# Fitting a minibinder to the start of a helix in a DUF86 protein

The binding site on this DUF86 domain-containing protein poses a mixed chemical problem. Its first helix presents exposed backbone and basic side chains next to hydrophobic residues and an aspartate, while a neighboring stretch adds asparagines, a proline and further charges. A 70-residue helical minibinder has to accommodate all of these at close range.

Target sequence: MAKRILKFFISDILDAANKIENYVESIEDFDDFKNNEEKIDAIVRNFEIIGEAANNIPKEIKLKYPDINWRDMVTMRNILSHEYFQVALQVVWDTIKEDIPNIKLLMEHILKDLEDK

Starting binder: SPLDEARTAFLDRLEPLLDAADSGTLSARDAIRRVRETGATFEREAPAAAAESDGGVPKRVIEELEKLEQ

This is the structural model for those sequences.
């Protein structure tokens, strides 16, 4: 098992999730969010990082953590490629508020599991 | 599945190269070369597994070795 390489991917997801939360820390609601183009660009970049890292994790490893919705993480990167980007901003905001905190906890759990038994 | 097993075995072959670069047993430049050679072999021998997982060597692996080269 490639623990060191797996830790790279899990840490990248966790770091990107932390950055997303830091970017929205001072944003009060969706109306403020949708008007902050620089933070939106930074947040979307971190969704791309999460998706790429999750896609690099072998399915065999993903099956060890079946409570984690790996497919949702991989598809987060597709938000940027949608022709309907304005509609996607509401989805981005909702994902940040509803999913990112739980993703952080789950990645911390995996990192703890990857320490030697 | 055979494709998942091939992907896992491929990553297992990369890990010792990272360890060797980190310990100084292999220079970062030599480790990058061997990682890329291993990736090319993976793509030739298991093209279906390589295609399923974004192709060859993960960019993150090369980036880590490049930090050691700096």
């Amino acid at each position: 098992m490639a623990k060191r390489i797996l830790k790279f991917f899990i840490s990248d997801i966790l770091d990107a999730a932390n950055k997303i939360e830091n970017y929205v820390e001072s944003i009060e609601d969706f109306d403020d969010f949708k008007n902050n183009e620089e933070k939106i660009d930074a947040i979307v970049r971190n969704f791309e990082i999460i998706g790429e890292a999750a896609n690099n994790i072998p399915k065999e490893i993903k099956l060890k953590y079946p409570d984690i919705n790996w497919r949702d993480m991989v598809t987060m990167r597709n938000i940027l490629s949608h022709e309907y980007f304005q509609v996607a901003l509401q989805v981005v905001w909702d994902t940040i508020k509803e999913d990112i905190p739980n993703i952080k906890l789950l990645m911390e759990h995996i990192l703890k599991d990857l320490e030697d038994k | 599945s055979p494709l998942d097993e091939a992907r896992t075995a491929f990553l297992d072959r990369l890990e010792p190269l990272l360890d060797a670069a980190d310990s100084g047993t292999l220079s970062a430049r030599d480790a990058i070369r061997r990682v890329r050679e291993t990736g090319a072999t993976f793509e030739r021998e298991a093209p279906a597994a390589a295609a399923e997982s974004d192709g060859g060597v993960p960019k993150r692996v090369i980036e880590e070795l490049e930090k050691l080269e700096q």

Nothing here is measured in a lab: all structures and outcomes are computed. Each round modifies the best design so far and is compared with it.

## Helix 4 and the sides of helix 1

Round 1 changes arginine 60 to isoleucine. In binder helix 4, this arginine lies against target Phe8 and forms a salt bridge with target Asp12. Predicted binding is impaired, and the starting design stays. The model finds no reliable placement for the variant, probably because isoleucine has neither the reach nor the charge to pair with the aspartate.

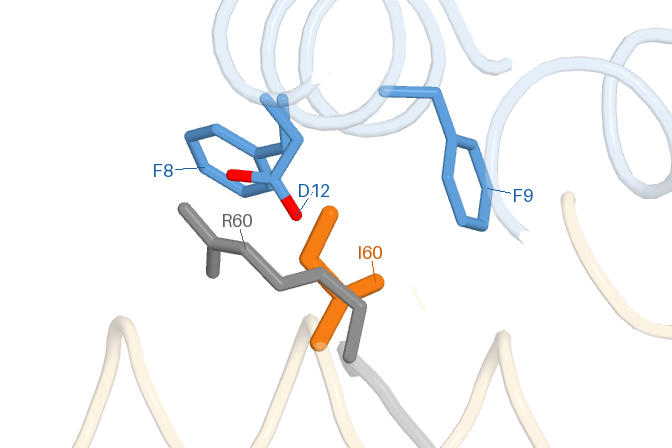
Arginine 60 to isoleucine beside target Phe8, Phe9 and Asp12, with the old side chain gray, the new one orange and target residues blue. Throughout, dashed lines are the polar contacts of just the one model drawn; only those that persist from model to model count as bonds in the text.

Round 2 changes arginine 7 to glutamine, threonine 8 to asparagine and aspartate 54 to asparagine. In helix 1, Arg7 hydrogen-bonds to the backbone of target Asn56 and Thr8 to target Glu60, while Asp54, in a loop, has no stable partner. The variant is predicted to bind about as well as its parent and is not kept. Asn8 preserves the bond to Glu60, whereas Gln7 only grazes target Pro58 and Asn54 grazes target Asn55.

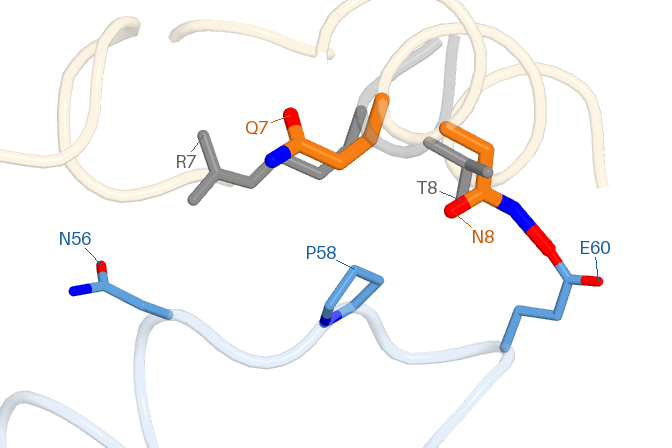
Arginine 7 to glutamine and threonine 8 to asparagine, with target Asn56, Pro58 and Glu60.

Round 3 changes glutamate 15 to lysine and arginine 60 to glutamate. Glu15, in helix 1, accepts hydrogen bonds from the backbone of target Lys3 and Arg4, and Arg60 pairs with target Asp12. Computed affinity falls sharply, with no dependable complex. Both reversals plausibly bring like charges together, but their effects cannot be separated here.

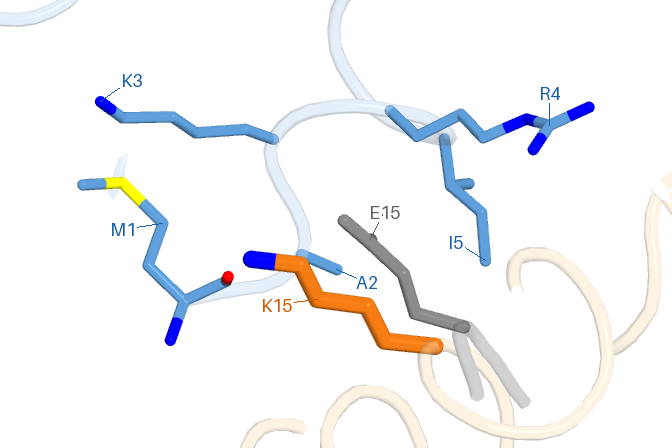
Glutamate 15 to lysine, overlaid on the earlier pose, with target Met1 through Ile5.

Round 4 changes threonine 8 to serine, glutamate 52 to methionine and glutamate 63 to arginine. Thr8 bonds to target Glu60, and the glutamates, in helices 3 and 4, make no lasting contact. Together the changes raise predicted affinity, and all are carried forward. Ser8 keeps the Glu60 bond, the Met52 backbone bonds to target Asn55, and Arg63 has no steady partner in this model. Binder Leu18 also gains contact with target Phe8, while binder Asp12 loses its bond to the target Met1 backbone. No single change can be credited.

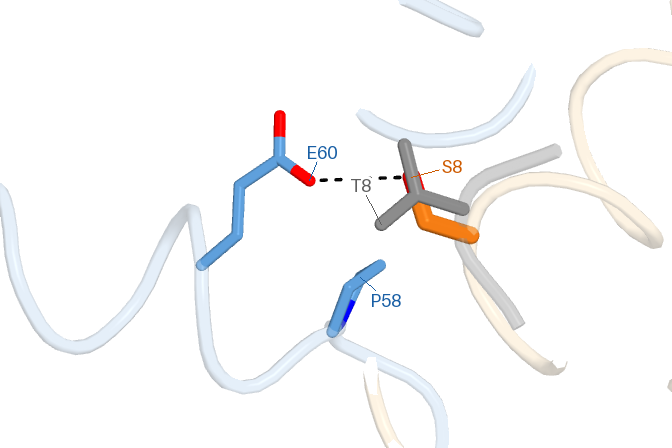
Threonine 8 to serine, with target Pro58 and Glu60.

## The target's N-terminus and its surroundings

Round 5 changes aspartate 12 to asparagine and lysine 59 to arginine. Binder Asp12, in helix 1, touches target Met1 and bonds to the Ala2 backbone; binder Lys59, in helix 4, only brushes target Glu52. The pair helps modelled binding, giving a new best design so far. Asn12 makes only faint contact, but Arg59 forms a salt bridge with target Glu52. Binder Leu11, Glu15 and Leu18 gain contacts with target Ile5, Lys3 and Arg4, respectively, as binder Pro58 leaves target Phe9. The gain may come from the salt bridge, a closer seating of helix 1, or both.

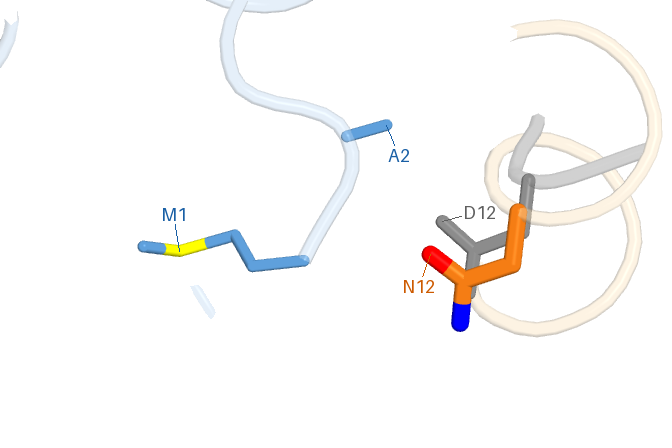
Aspartate 12 to asparagine, with target Met1 and Ala2.

Round 6 changes glutamate 15 to lysine and glutamate 64 to lysine. Glu15 now bonds to the backbone of target Lys3, Arg4 and Ile5, and Glu64, in helix 4, rests on target Phe8. Binding is predicted to be severely impaired, and no convincing pose emerges. Added positive charge probably suits this basic end of the target poorly.

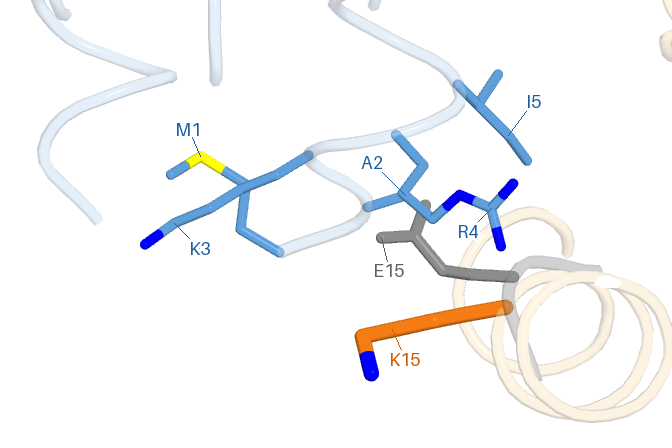
Glutamate 15 to lysine, superimposed on the earlier pose beside target Met1 through Ile5.

Round 7 changes leucine 11 to arginine and aspartate 19 to glutamate, both in helix 1. Leu11 nestles against target Ala2, Ile5 and Pro58, and Asp19 forms a salt bridge with target Arg4. The variant is expected to be a far weaker binder and cannot be placed with confidence. A charge in leucine's nonpolar niche is the likelier cause, although the longer acid may contribute.

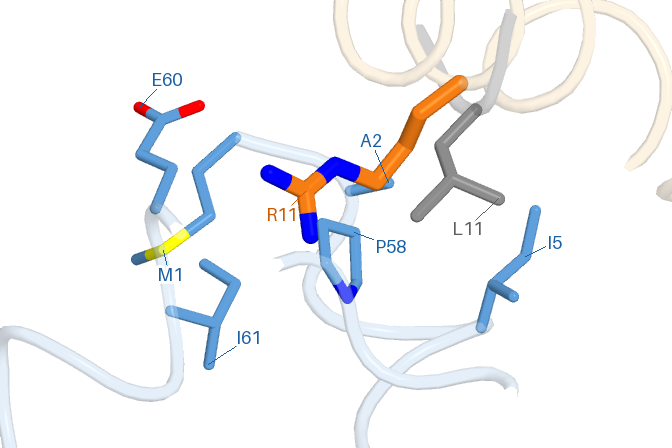
Leucine 11 to arginine, overlaid on the earlier pose, with target Ala2, Ile5, Pro58 and neighbors.

Round 8 changes only glutamate 15 to lysine, at the residue that bonds to the backbone of target Lys3 through Ile5. Predicted affinity drops steeply, again without a reliable pose. This change alone is therefore enough to account for rounds 3 and 6. The first turn of a helix has free backbone NH groups and a partial positive charge, which a carboxylate can cap and a lysine cannot.

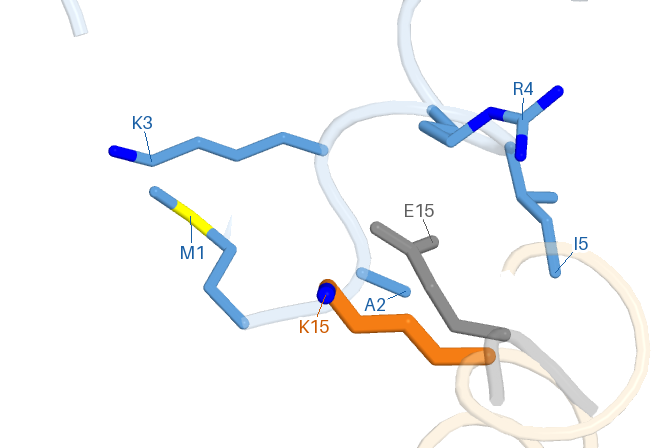
The single change of glutamate 15 to lysine, laid on the earlier pose with target Met1 through Ile5.

Round 9 changes aspartate 19 to tryptophan and serine 53 to glutamine. Asp19 pairs with target Arg4, and Ser53, in helix 3, skims target Asn55 and Asn56. The changes greatly lower computed affinity and leave the pose uncertain. Tryptophan cannot keep the salt bridge, and either larger side chain could crowd the interface.

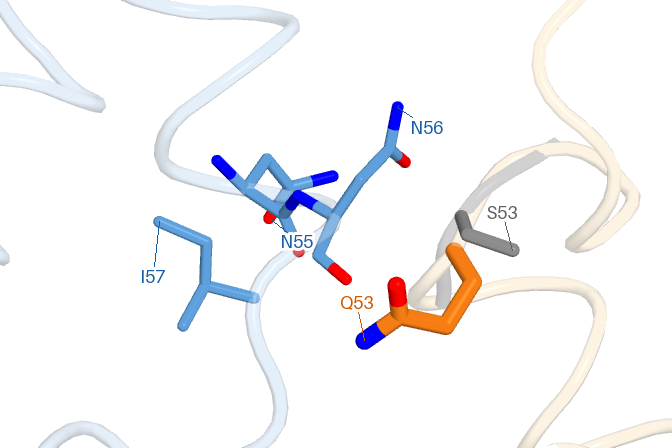
Serine 53 to glutamine, overlaid on the earlier pose, with target Asn55, Asn56 and Ile57.

## Target Asp12 and the hydrophobic patch

Round 10 changes arginine 63 to lysine. In the best design so far, Arg63 has come to form a salt bridge with target Asp12. The change hurts predicted binding. Lys63 finds no stable partner, and binder Leu11 loses contact with target Ile5. Since the charge is conserved, arginine's reach and broad guanidinium group appear to matter.

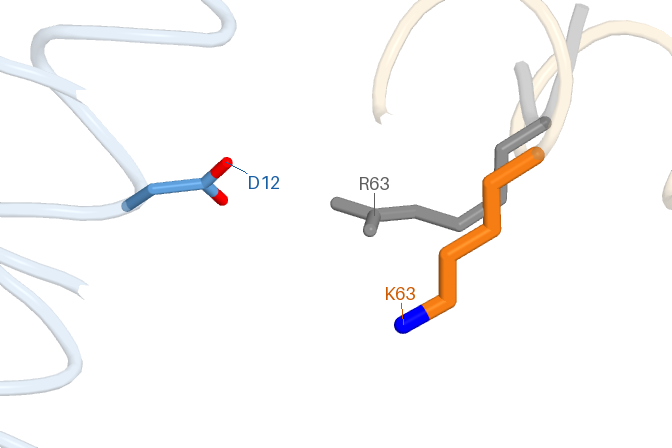
Arginine 63 to lysine, with target Asp12.

Round 11 changes aspartate 4 to arginine and leucine 11 to phenylalanine. Binder Asp4, early in helix 1, lies against target Lys59, and Leu11 contacts target Ala2, Ile5 and Pro58. Modelled binding is heavily impaired, with no trustworthy complex. The arginine may repel the lysine, or the ring may overfill the niche.

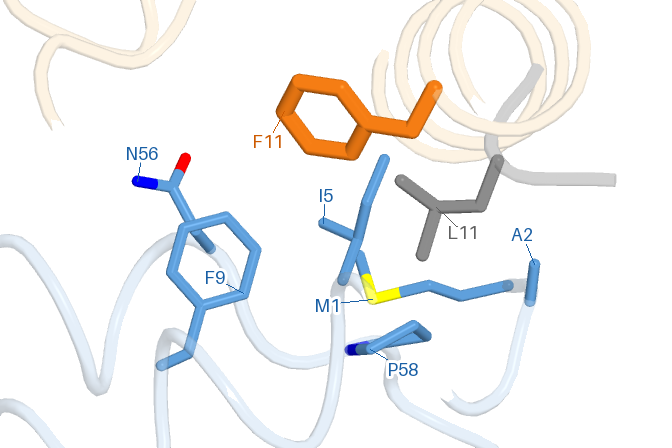
Leucine 11 to phenylalanine, with target Ala2, Ile5, Pro58 and neighbors.

Round 12 changes arginine 60 to alanine. Arg60 now spans target Phe8 and Phe9 while pairing with target Asp12. The variant is predicted to be much the weaker binder. Ala60 touches only Phe9, and helix 1 loses contacts with target Lys3, Ile5 and Glu60. New contacts, from binder Asp54 to target Asn55 and Arg77 and from binder Pro58 to target Phe9, do not compensate. Together with round 1, this suggests that arginine's long stem and charged tip help position the whole binder.

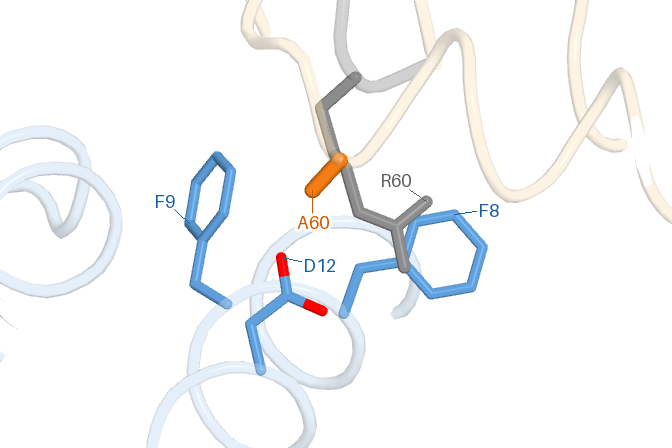
Arginine 60 to alanine, with target Phe8, Phe9 and Asp12.

## The helix cap and the binder's second contact surface

Round 13 changes glutamate 15 to aspartate, glycine 56 to alanine and valine 57 to alanine. Glu15 caps the target helix; in helix 4, Gly56 lightly touches target Phe9, Glu52 and Asn56, and Val57 sits against Phe9 and Asn56. Expected affinity is reduced. Asp15 retains the backbone bonds but loses its packing on target Lys3. Ala56 meets target Glu52, Ala57 keeps only Phe9, and binder Leu18 leaves target Ile5. Aspartate can apparently still form the cap, so poorer packing may explain the loss.

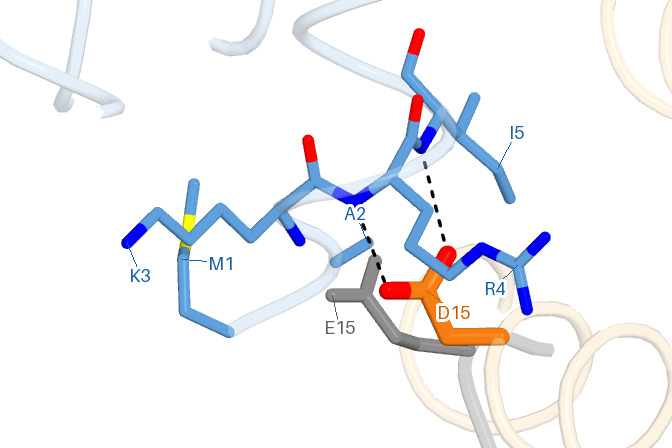
Glutamate 15 to aspartate, with target Met1 through Ile5.

Round 14 changes serine 8 to threonine and glutamate 15 to alanine, at the residues bonding to target Glu60 and the start of the target helix. The changes lower predicted affinity. Thr8 keeps its bond, but Ala15 hardly reaches the target, and binder Leu18 loses its backbone bond to target Arg4. The missing cap is the probable cause. The loss is smaller than with lysine, suggesting that a long, positive side chain carries an extra penalty.

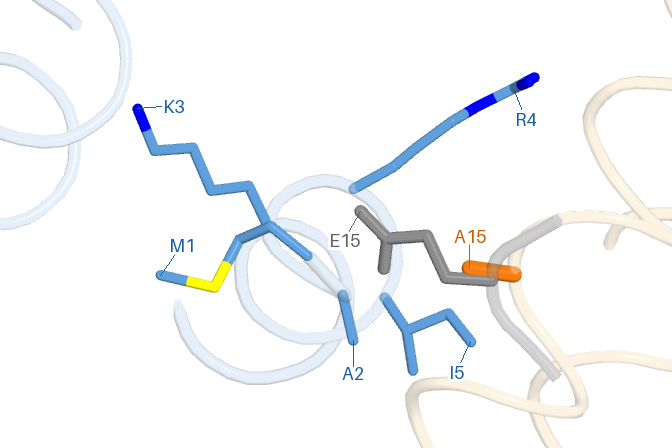
Glutamate 15 to alanine, with target Met1 through Ile5.

Round 15 changes asparagine 12 to serine, glutamate 15 to arginine and methionine 52 to alanine. Asn12 grazes target Met1 and Ala2, Glu15 supplies the cap, and the Met52 backbone bonds to target Asn55. The combination badly hurts computed binding, and no credible pose remains. Arginine probably behaves like lysine at position 15, though it is not tested alone.

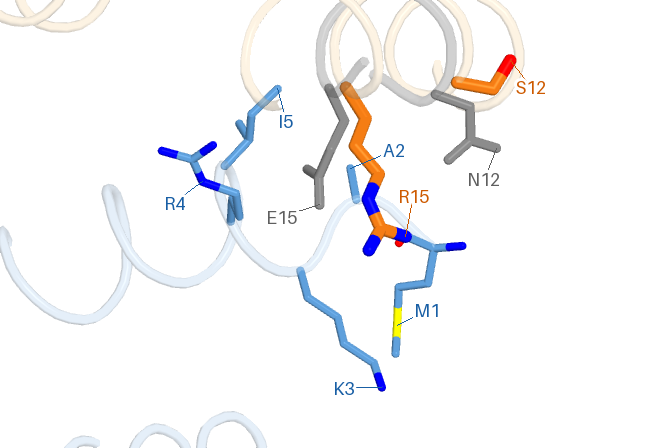
Glutamate 15 to arginine and asparagine 12 to serine, overlaid on the earlier pose, with target Met1 through Ile5.

Round 16 changes leucine 18 to glycine, methionine 52 to asparagine and valine 57 to isoleucine. Leu18 covers target Ile5 and Phe8 and has a backbone bond to target Arg4. Met52 bonds to target Asn55, and Val57 contacts target Phe9 and Asn56. Predicted binding is strongly impaired, and the placement is unresolved. Glycine removes hydrophobic contact and may loosen helix 1, but the other changes could share the blame.

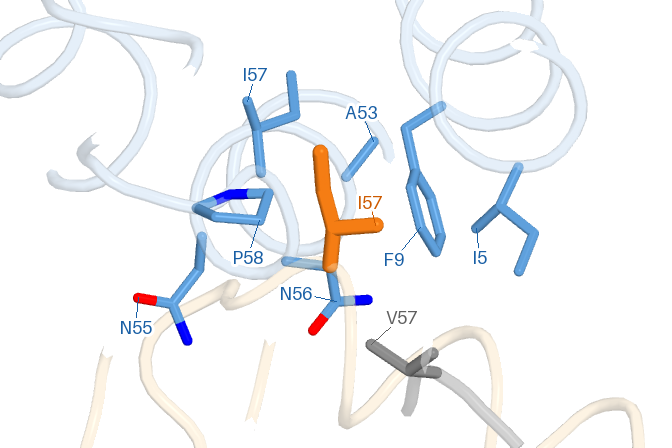
Valine 57 to isoleucine, overlaid on the earlier pose, with target Ile5, Phe9, Asn56 and neighbors.

## The rims at target Phe8 and Pro58

Round 17 changes glutamate 64 to aspartate, at the residue resting on target Phe8. The variant is expected to bind far more weakly, and the model cannot settle on a complex. The shorter side chain may miss the ring, and aspartate is less favorable in helices, but this contact hardly explains so large a loss.

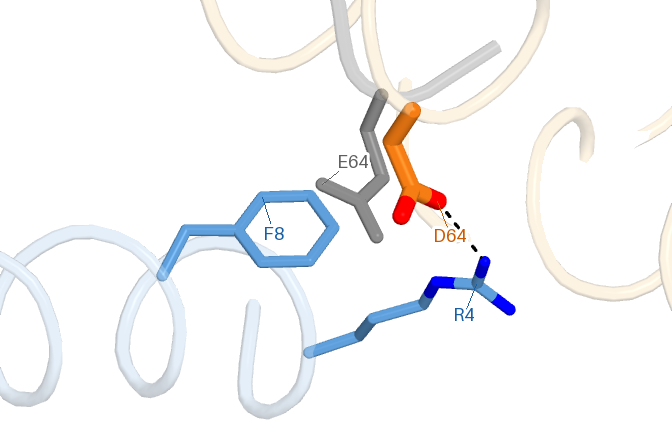
Glutamate 64 to aspartate, with target Arg4 and Phe8.

Round 18 changes arginine 7 to tyrosine. In the best design so far, Arg7 bonds to the backbone of target Asn55. Predicted affinity improves, and the change is kept. Tyr7 bonds to the backbone of target Asn56 and lies against Asn56 and Pro58. The ring probably adds packing on the proline while preserving a hydrogen bond, a combination that the glutamine of round 2 does not offer.

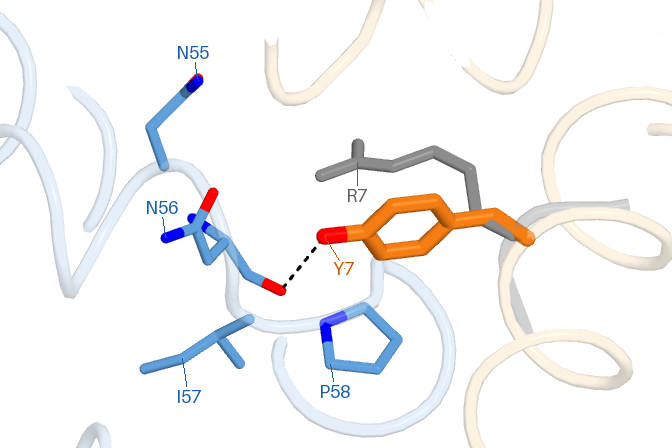
Arginine 7 to tyrosine, with target Asn55 through Pro58.

## What the target asks of a binder

The best design overall comes from round 18 and combines its change with those of rounds 4 and 5. It is predicted to bind far better than the starting design, with a confidently modelled interface.

Final binder: SPLDEAYSAFLNRLEPLLDAADSGTLSARDAIRRVRETGATFEREAPAAAAMSDGGVPRRVIRELEKLEQ

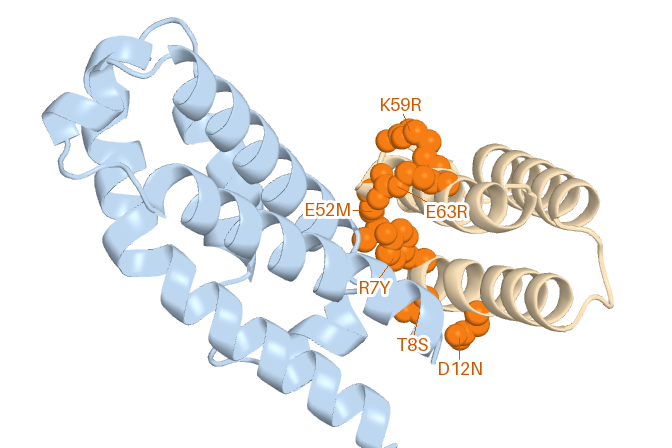
The final complex, with the target pale blue, the binder pale orange and side chains that differ from the start as orange spheres.

The predictions favor a binder that caps the target's first helix with glutamate at position 15 and engages target Asp12 with arginines at 60 and 63, the former also covering Phe8 and Phe9. They favor tyrosine at 7, against target Asn56 and Pro58, and the retention of glutamate at 64, beside Phe8.

Evidence from combined changes is less direct. It supports keeping leucines at 11 and 18 and valine at 57 over the target's hydrophobic patch, and aspartate at 19 near target Arg4. Serine, threonine or asparagine at 8 can each bond to target Glu60. Met52, Asn12 and Arg59 belong to favored combinations, but their individual value is unknown.

The models argue most clearly against positive charge at 15 and short nonpolar residues at 60, and more tentatively against bulk or charge at 11. Conserving charge is no guarantee either: lysine at 63 and aspartate at 64 both weaken predicted binding.